# Designing a minibinder against a pentapeptide repeat protein

The target was a pentapeptide repeat-containing protein from Corynebacterium variabile, or possibly one domain of it. Its site lay near the N-terminus and consisted mostly of loops mixing hydrophobic and charged residues.

Target sequence: MTIRTHHAGAPFVGLDLSGADFTTVDLRPFADTSDLPSGDRLIRADFTSTRLHKARFIGVRAPRAIFDQADLTDADCTGADFTQTYAPAAKFTRADLTDADFTGADLTGADFTDATVTGADFTDAYLAGATGLDRT

Starting binder, 70 residues: SIVEDLKEAIEFMERQQKEGEKMLAEAEKAEREGKDAEYWKYVAEYLRAYLKQLGKLINIVKKVLVVYSQ

Computed backbone of the complex, before any changes:
Amino acid sequence: MTIRTHHAGAPFVGLDLSGADFTTVDLRPFADTSDLPSGDRLIRADFTSTRLHKARFIGVRAPRAIFDQADLTDADCTGADFTQTYAPAAKFTRADLTDADFTGADLTGADFTDATVTGADFTDAYLAGATGLDRT
Amino acid sequence: SIVEDLKEAIEFMERQQKEGEKMLAEAEKAEREGKDAEYWKYVAEYLRAYLKQLGKLINIVKKVLVVYSQ
């Protein structure tokens, strides 16, 4: 039995999913099924270069997801679990990140211009070159 | 085009869904047949979780496609 490897996470790369509703969806990594039953490899949800304008990520469980250059302009990410995400150059312009958890995330060069970050957790996040995090 | 890209993503995920359902049926059969049953039980449990997630993602992308098609 052969199970292919680029798969639950990969179909989003470069898509326009503006307005998509991921509210409370579980996007935690799955085992790489090409090597079952070992399960040593994990497949991460991959939103590289995905347009997500006004998408809803309310309460999403997306630890370790990839948002490299993703565009979440105007998205609602209230209470999202973005722990350990890989999100360099991601755009969170005007996003609602109230109570979002970015613990350990790579946010290098990310843009938070006009985002709401009340209660958001950036513990251990990599923020070199990030803009728009003048906390109020 | 945005619409064609969304259709291609849906088609890809639906092919993965069909293949995953086939793999699940094979794992369930292997579990019932008894040799290495705990191994095949684990594989079947993983595939059920995988397919549940994939179904949700297909529906999300289909809803976006409907919006772009209006």

The binder faced the site with two helices. Each variant was compared with the parent, the best design up to that point. All structures and binding outcomes were computational estimates, and none was measured.

## 1. I60K

I60K made a far poorer predicted binder. Ile60, on binder helix 2, had packed against target Phe22, and with lysine the model found no reliable pose. A charged side chain probably suited this hydrophobic contact badly.

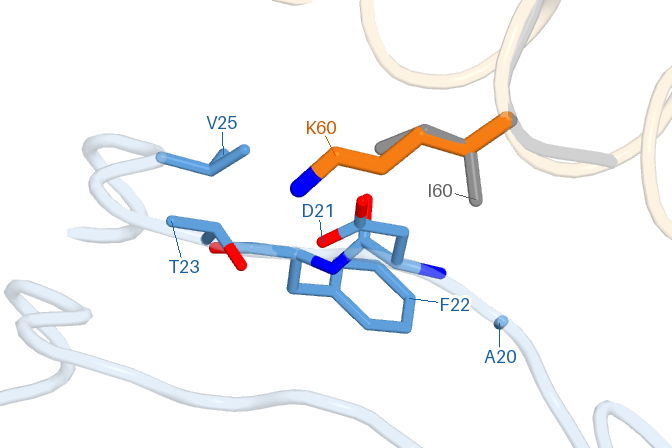
I60K, overlaid on the parent's pose near target Ala20, Asp21 and Phe22, with the old side chain gray, the new one orange and target residues blue. Each close-up shows one of several predicted models, with close polar atoms joined by dashes; a bond that most other predictions lack is treated as absent in the text.

## 2. I2F+F12H

Predicted affinity was much lower with I2F+F12H. On helix 1, Ile2 had rested against target Asp16 and Phe12 against target Pro11. The variant could not be placed confidently. Added bulk at position 2 or added polarity at 12 could have been responsible.

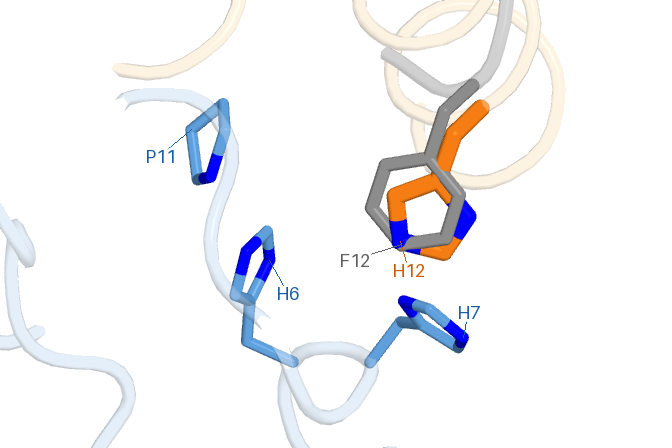
F12H beside target His6, His7 and Pro11.

## 3. Q16V

Q16V left predicted binding about the same. Gln16, on helix 1, had only grazed target Arg4, whereas valine packed against target Thr5. The new contact brought no evident benefit, and glutamine stayed.

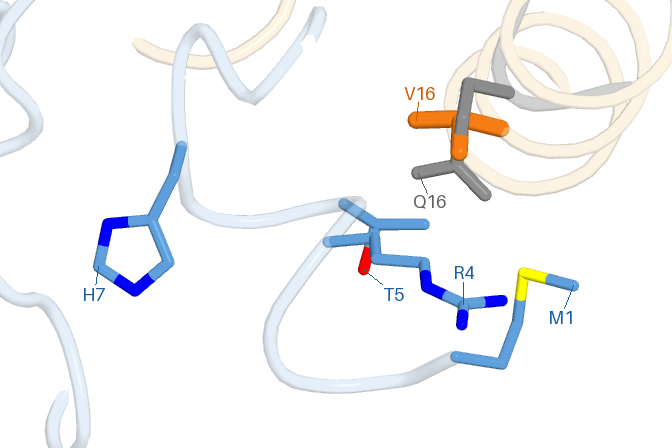
Q16V near target Arg4 and Thr5.

## 4. Y50I+L57P

By the model, Y50I+L57P was far less likely to bind. On helix 2, Tyr50 had brushed target Phe30 and Leu57 had packed on target Phe12. No dependable pose remained. Proline lacks the backbone NH that a helix needs, making it the likelier cause, although it was not tested alone.

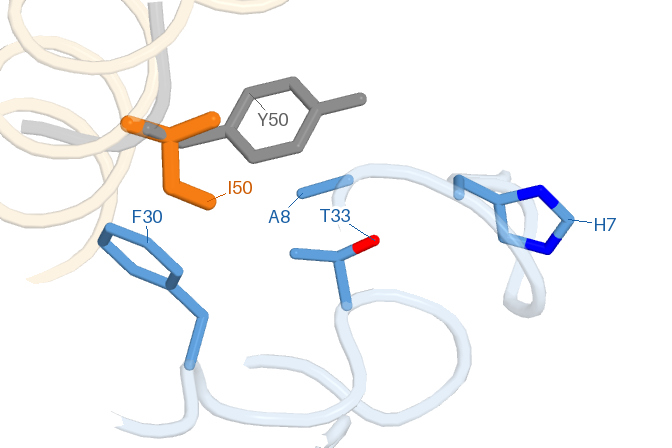
Y50I, overlaid on the parent's pose near target Phe30 and Thr33.

## 5. L6W

L6W was predicted to weaken binding greatly. Leu6, on helix 1, had made only light contact with target Leu15, Asp16 and Leu17, yet tryptophan left the binder without a credible pose. Its large rings may not have fitted, since light contact need not mean spare room.

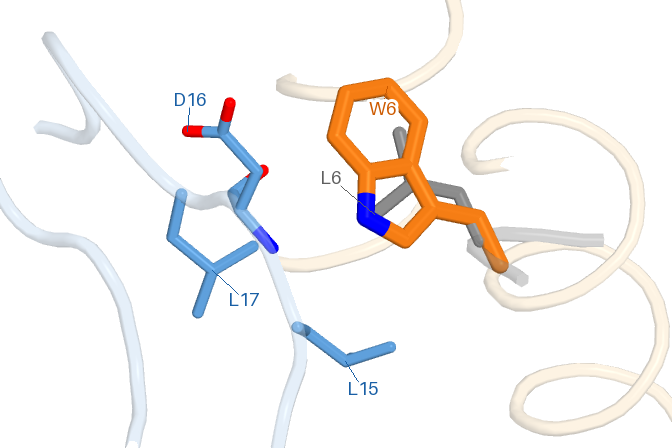
L6W beside target Leu15, Asp16 and Leu17.

## 6. I60V+Y68R

I60V+Y68R gave a better predicted binder and became the parent. On helix 2, Val60 kept isoleucine's contact with target Phe22 and also packed against Ala20 and Asp21. Tyr68 had hydrogen-bonded to target Asp16 and lain against it, whereas arginine formed a salt bridge with it.

Elsewhere, binder Lys56 gained a hydrogen bond to the backbone of target Thr24 and packing on Val25. Binder Met13 reached target Phe12, while binder Met23 left target Ile3. Charge pairing and a closer fit were both plausible reasons, and neither replacement could take the credit alone.

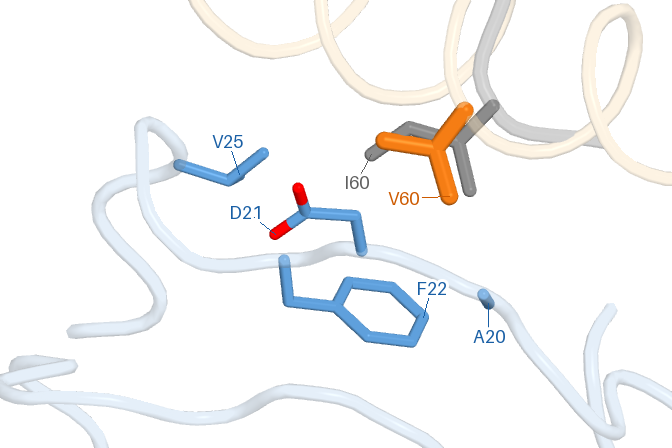
I60V beside target Ala20, Asp21 and Phe22.

## 7. D5Y+K56N

Predicted binding was far weaker for D5Y+K56N, which had no trustworthy pose. Asp5, on helix 1, had skimmed target Thr2 and Leu15. Lys56, on helix 2, had held the target's Thr24 backbone and Val25. The shorter asparagine may have fallen short of these, or tyrosine may have crowded the interface.

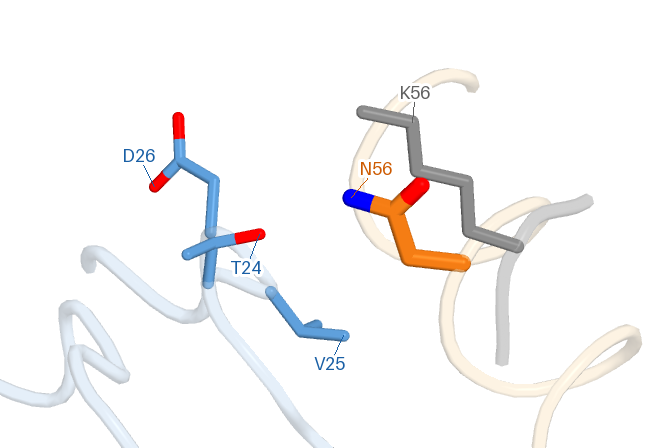
K56N near target Thr24, Val25 and Asp26.

## 8. L6I

L6I lowered predicted affinity. Leu6 had packed on target Leu15 in this parent, but isoleucine lost that contact and only grazed target Asp16. The two residues are the same size, but isoleucine branches nearer the backbone. Together with the tryptophan result, this suggested that shape mattered here as well as hydrophobicity.

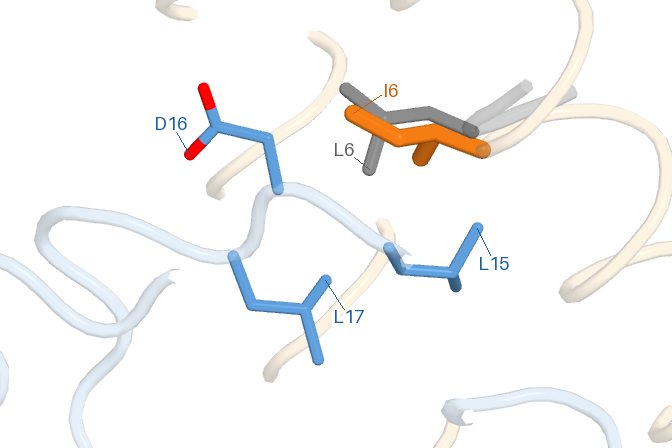
L6I beside target Leu15, Asp16 and Leu17.

## 9. D5F+Y46F

D5F+Y46F was a much poorer predicted binder and could not be positioned reliably. Tyr46, on helix 2, had hydrogen-bonded to the backbone of target Ala31 and packed against Ala31 and Leu36. Phenylalanine lacks the hydroxyl for such a bond. However, the peripheral Asp5 had again become aromatic, and trouble at that position could explain both this outcome and that of D5Y+K56N.

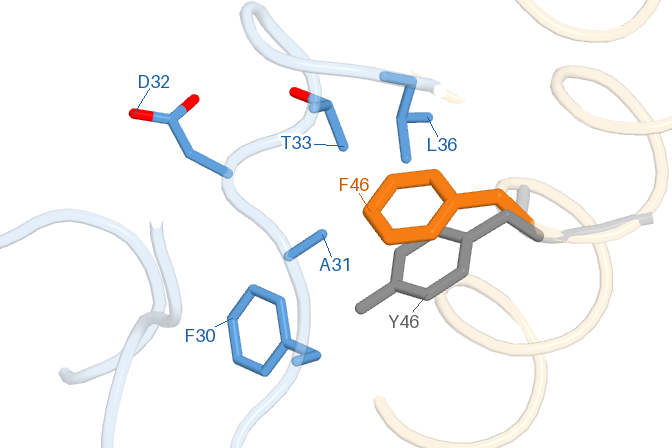
Y46F, overlaid on the parent's pose near target Ala31 and Leu36.

## 10. Q53E

Q53E was predicted to strengthen binding greatly, and it was carried forward in the new parent. Gln53, on helix 2, had packed against target Asp26 and hydrogen-bonded to its backbone. Glutamate kept both interactions and added packing against target Pro29 and Phe30. Binder Met13 and Gln16 also reached target Ile43, and Gln16 bonded to the backbone of target Arg41, while binder Tyr46 stopped packing on target Ala31.

An acid next to an aspartate might seem unfavorable, but the bond was to the backbone, and a carboxylate is a good acceptor for a backbone NH. A firmer hold there may have seated both helices better.

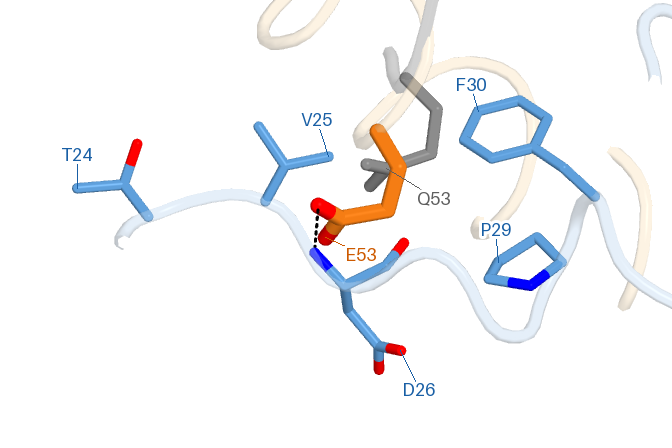
Q53E beside target Asp26, Pro29 and Phe30.

## 11. E53D+L57K

E53D+L57K made the design far less likely to bind, by the model, and no convincing pose emerged. Leu57 had sat among target Phe12, Phe22, Leu27 and Phe30, where burying a lysine would be costly. Aspartate kept the charge of Glu53 but may have been too short to reach the backbone of target Asp26. The two effects could not be separated.

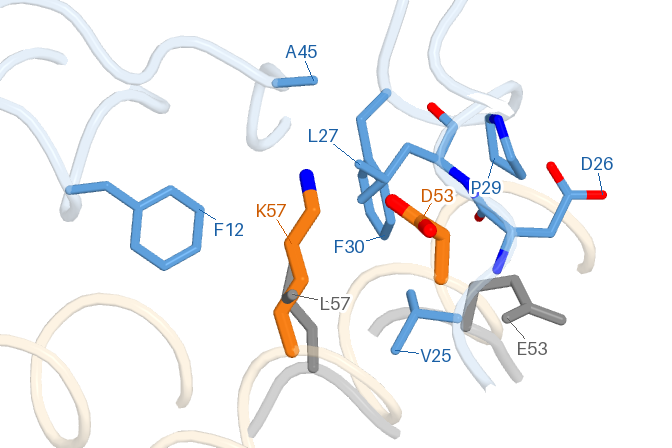
E53D+L57K, overlaid on the parent's pose near target Phe12, Asp26, Leu27 and Phe30.

## 12. F12L+A49V

Predicted affinity was essentially unchanged by F12L+A49V, so the parent stayed. Leu12 kept the contact with target Pro11 and added His6 and Ala8, while binder Met13 lost target Ile43. On helix 2, Val49 brushed target Pro29 just as alanine had. An aromatic ring at binder position 12 appeared dispensable.

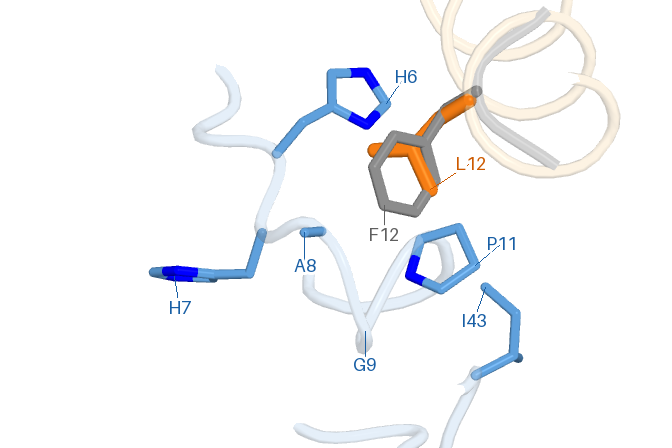
F12L near target His6, Ala8 and Pro11.

## 13. V60R

With V60R, predicted binding was much weaker. Val60 had fitted against target Ala20, Asp21 and Phe22, and the arginine variant had no reliable pose. As with lysine, a long cationic side chain seemed unsuited to this spot, despite the nearby aspartate.

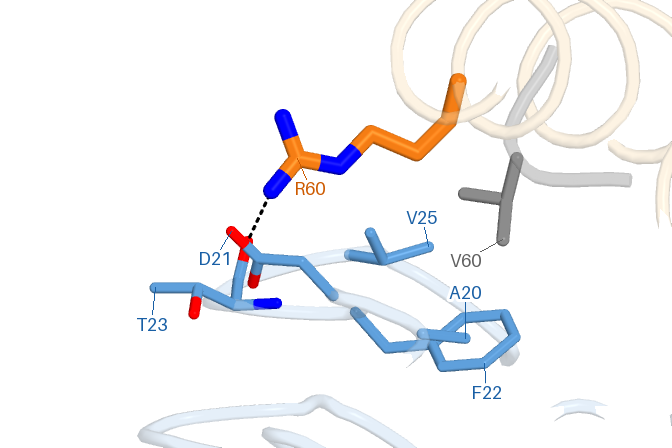
V60R beside target Ala20, Asp21 and Phe22.

## 14. M13L+V60I

M13L+V60I was about as good a predicted binder as the parent and was not adopted. Leu13, on helix 1, kept methionine's contacts with target Pro11, Phe12 and Ile43, and Ile60 kept those of valine. Binder Ala9 gained target Leu15, but Glu53 lost target Pro29 and Lys56 lost its bond to target Thr24. Both edited positions seemed to accept similar hydrophobic residues, hinting that Arg68 had mattered more than Val60 in the earlier gain.

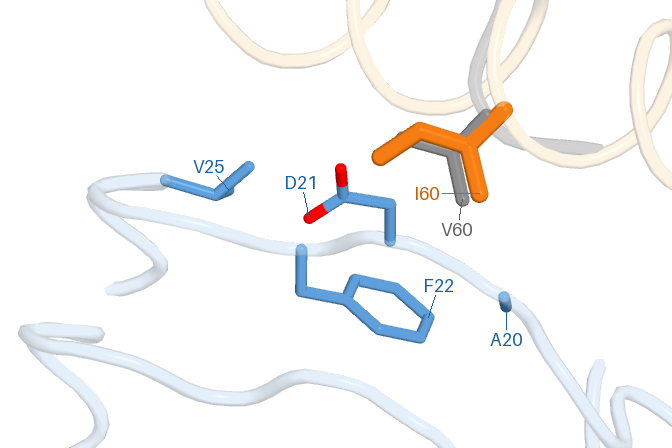
V60I beside target Ala20, Asp21 and Phe22.

## 15. M13Y+Y50E

M13Y+Y50E sharply lowered predicted affinity. Tyr50 had packed against target Pro29, Phe30, Leu42 and Ile43 and bonded to the Ile43 backbone. Glutamate only packed on Leu42 and bonded to its backbone. Tyr13 packed on target Ala10 and Pro11 and bonded to their backbone, but gave up methionine's contacts with target Phe12 and Ile43.

Binder Leu6 also left target Leu15, and target Arg41 lost its hydrogen bond from binder Gln16 and its salt bridge with binder Glu19. The new hydrogen bonds apparently could not make up for these losses.

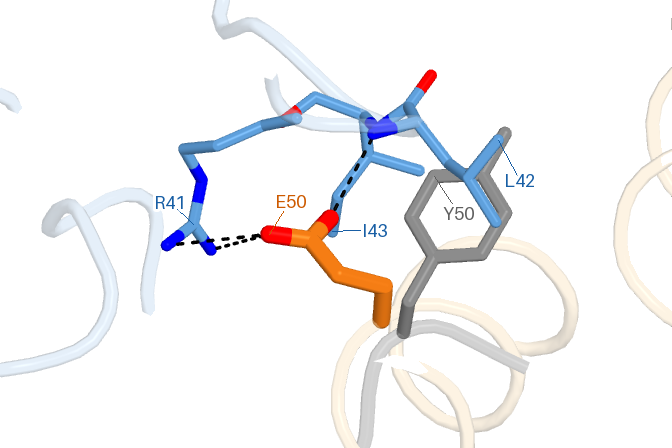
Y50E near target Arg41, Leu42 and Ile43, with the parent overlaid on the variant's pose.

## 16. A9I+L54R

A9I+L54R was predicted to weaken binding severely. On helix 1, Ala9 had lightly touched target Pro11 and Leu15, and isoleucine packed on Leu15. On helix 2, Leu54 had packed against target Phe30 and Ile43, whereas arginine bonded to the backbone of target His7.

The pose shifted. Binder Tyr46 and Tyr50 found new contacts, but Met13 and Gln16 lost target Ile43, and Gln16 lost its bond to target Arg41. Arginine may have been driven out of the hydrophobic patch, though extra bulk at position 9 could also have moved the binder.

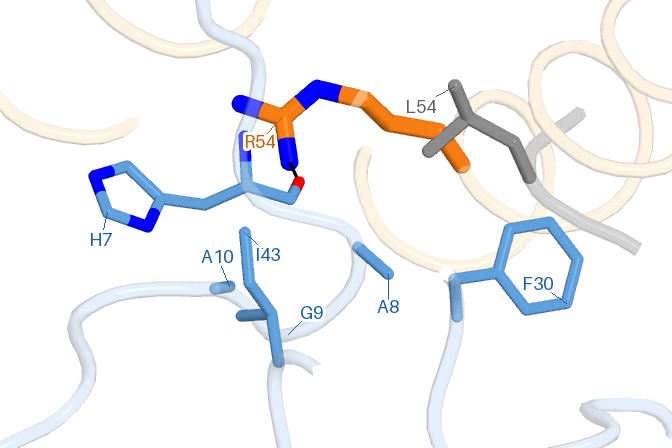
L54R near target His7, Phe30 and Ile43.

## 17. E8N

E8N made little difference to predicted binding and was not kept. Neither glutamate nor asparagine at this helix 1 position made a lasting contact with the target, which probably explained the tolerance.

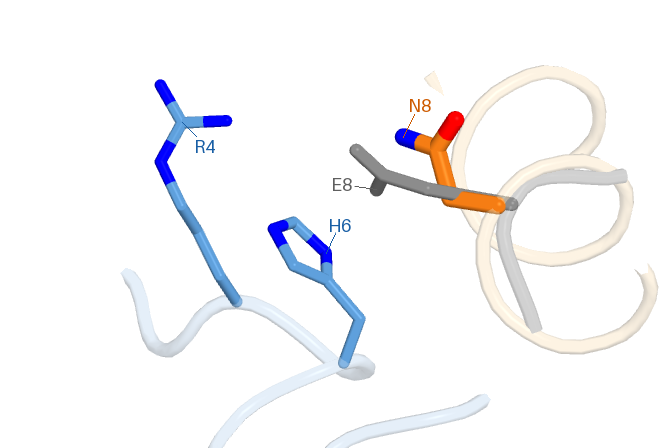
E8N with target Arg4 and His6.

## What the predictions favored

The best design carried Q53E+I60V+Y68R. It had a confidently modelled interface and was a far better predicted binder than the start.

Final sequence: SIVEDLKEAIEFMERQQKEGEKMLAEAEKAEREGKDAEYWKYVAEYLRAYLKELGKLINVVKKVLVVRSQ

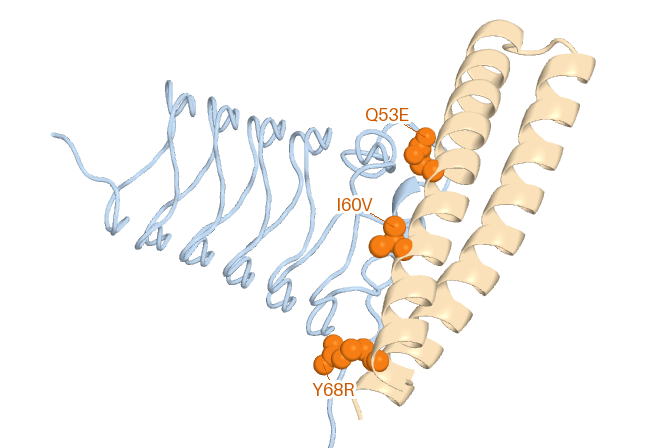
The final complex, with the target pale blue, the binder pale orange and side chains that differ from the start as orange spheres.

The predictions favored a hydrophobic face on helix 2. Binder Tyr50, Leu54 and Leu57 surrounded target Phe30, valine or isoleucine at 60 met target Phe22, and Val61 and Val64 covered target Leu17. On helix 1, the model preferred leucine at 6 and accepted phenylalanine or leucine at 12 and methionine or leucine at 13.

Polar groups were favored where they had specific partners. The clearest case was binder Glu53 at the backbone of target Asp26. Binder Arg68 paired with target Asp16 and Glu19 with target Arg41, while Gln16, Tyr46 and Lys56 bonded to the target's backbone, though their separate contributions were not established.

The predictions argued against lysine or arginine at binder position 60 and tryptophan or isoleucine at 6. On the less certain evidence of paired replacements, they also disfavored aromatic residues at 5, proline within helix 2, and charges at 50, 54 or 57.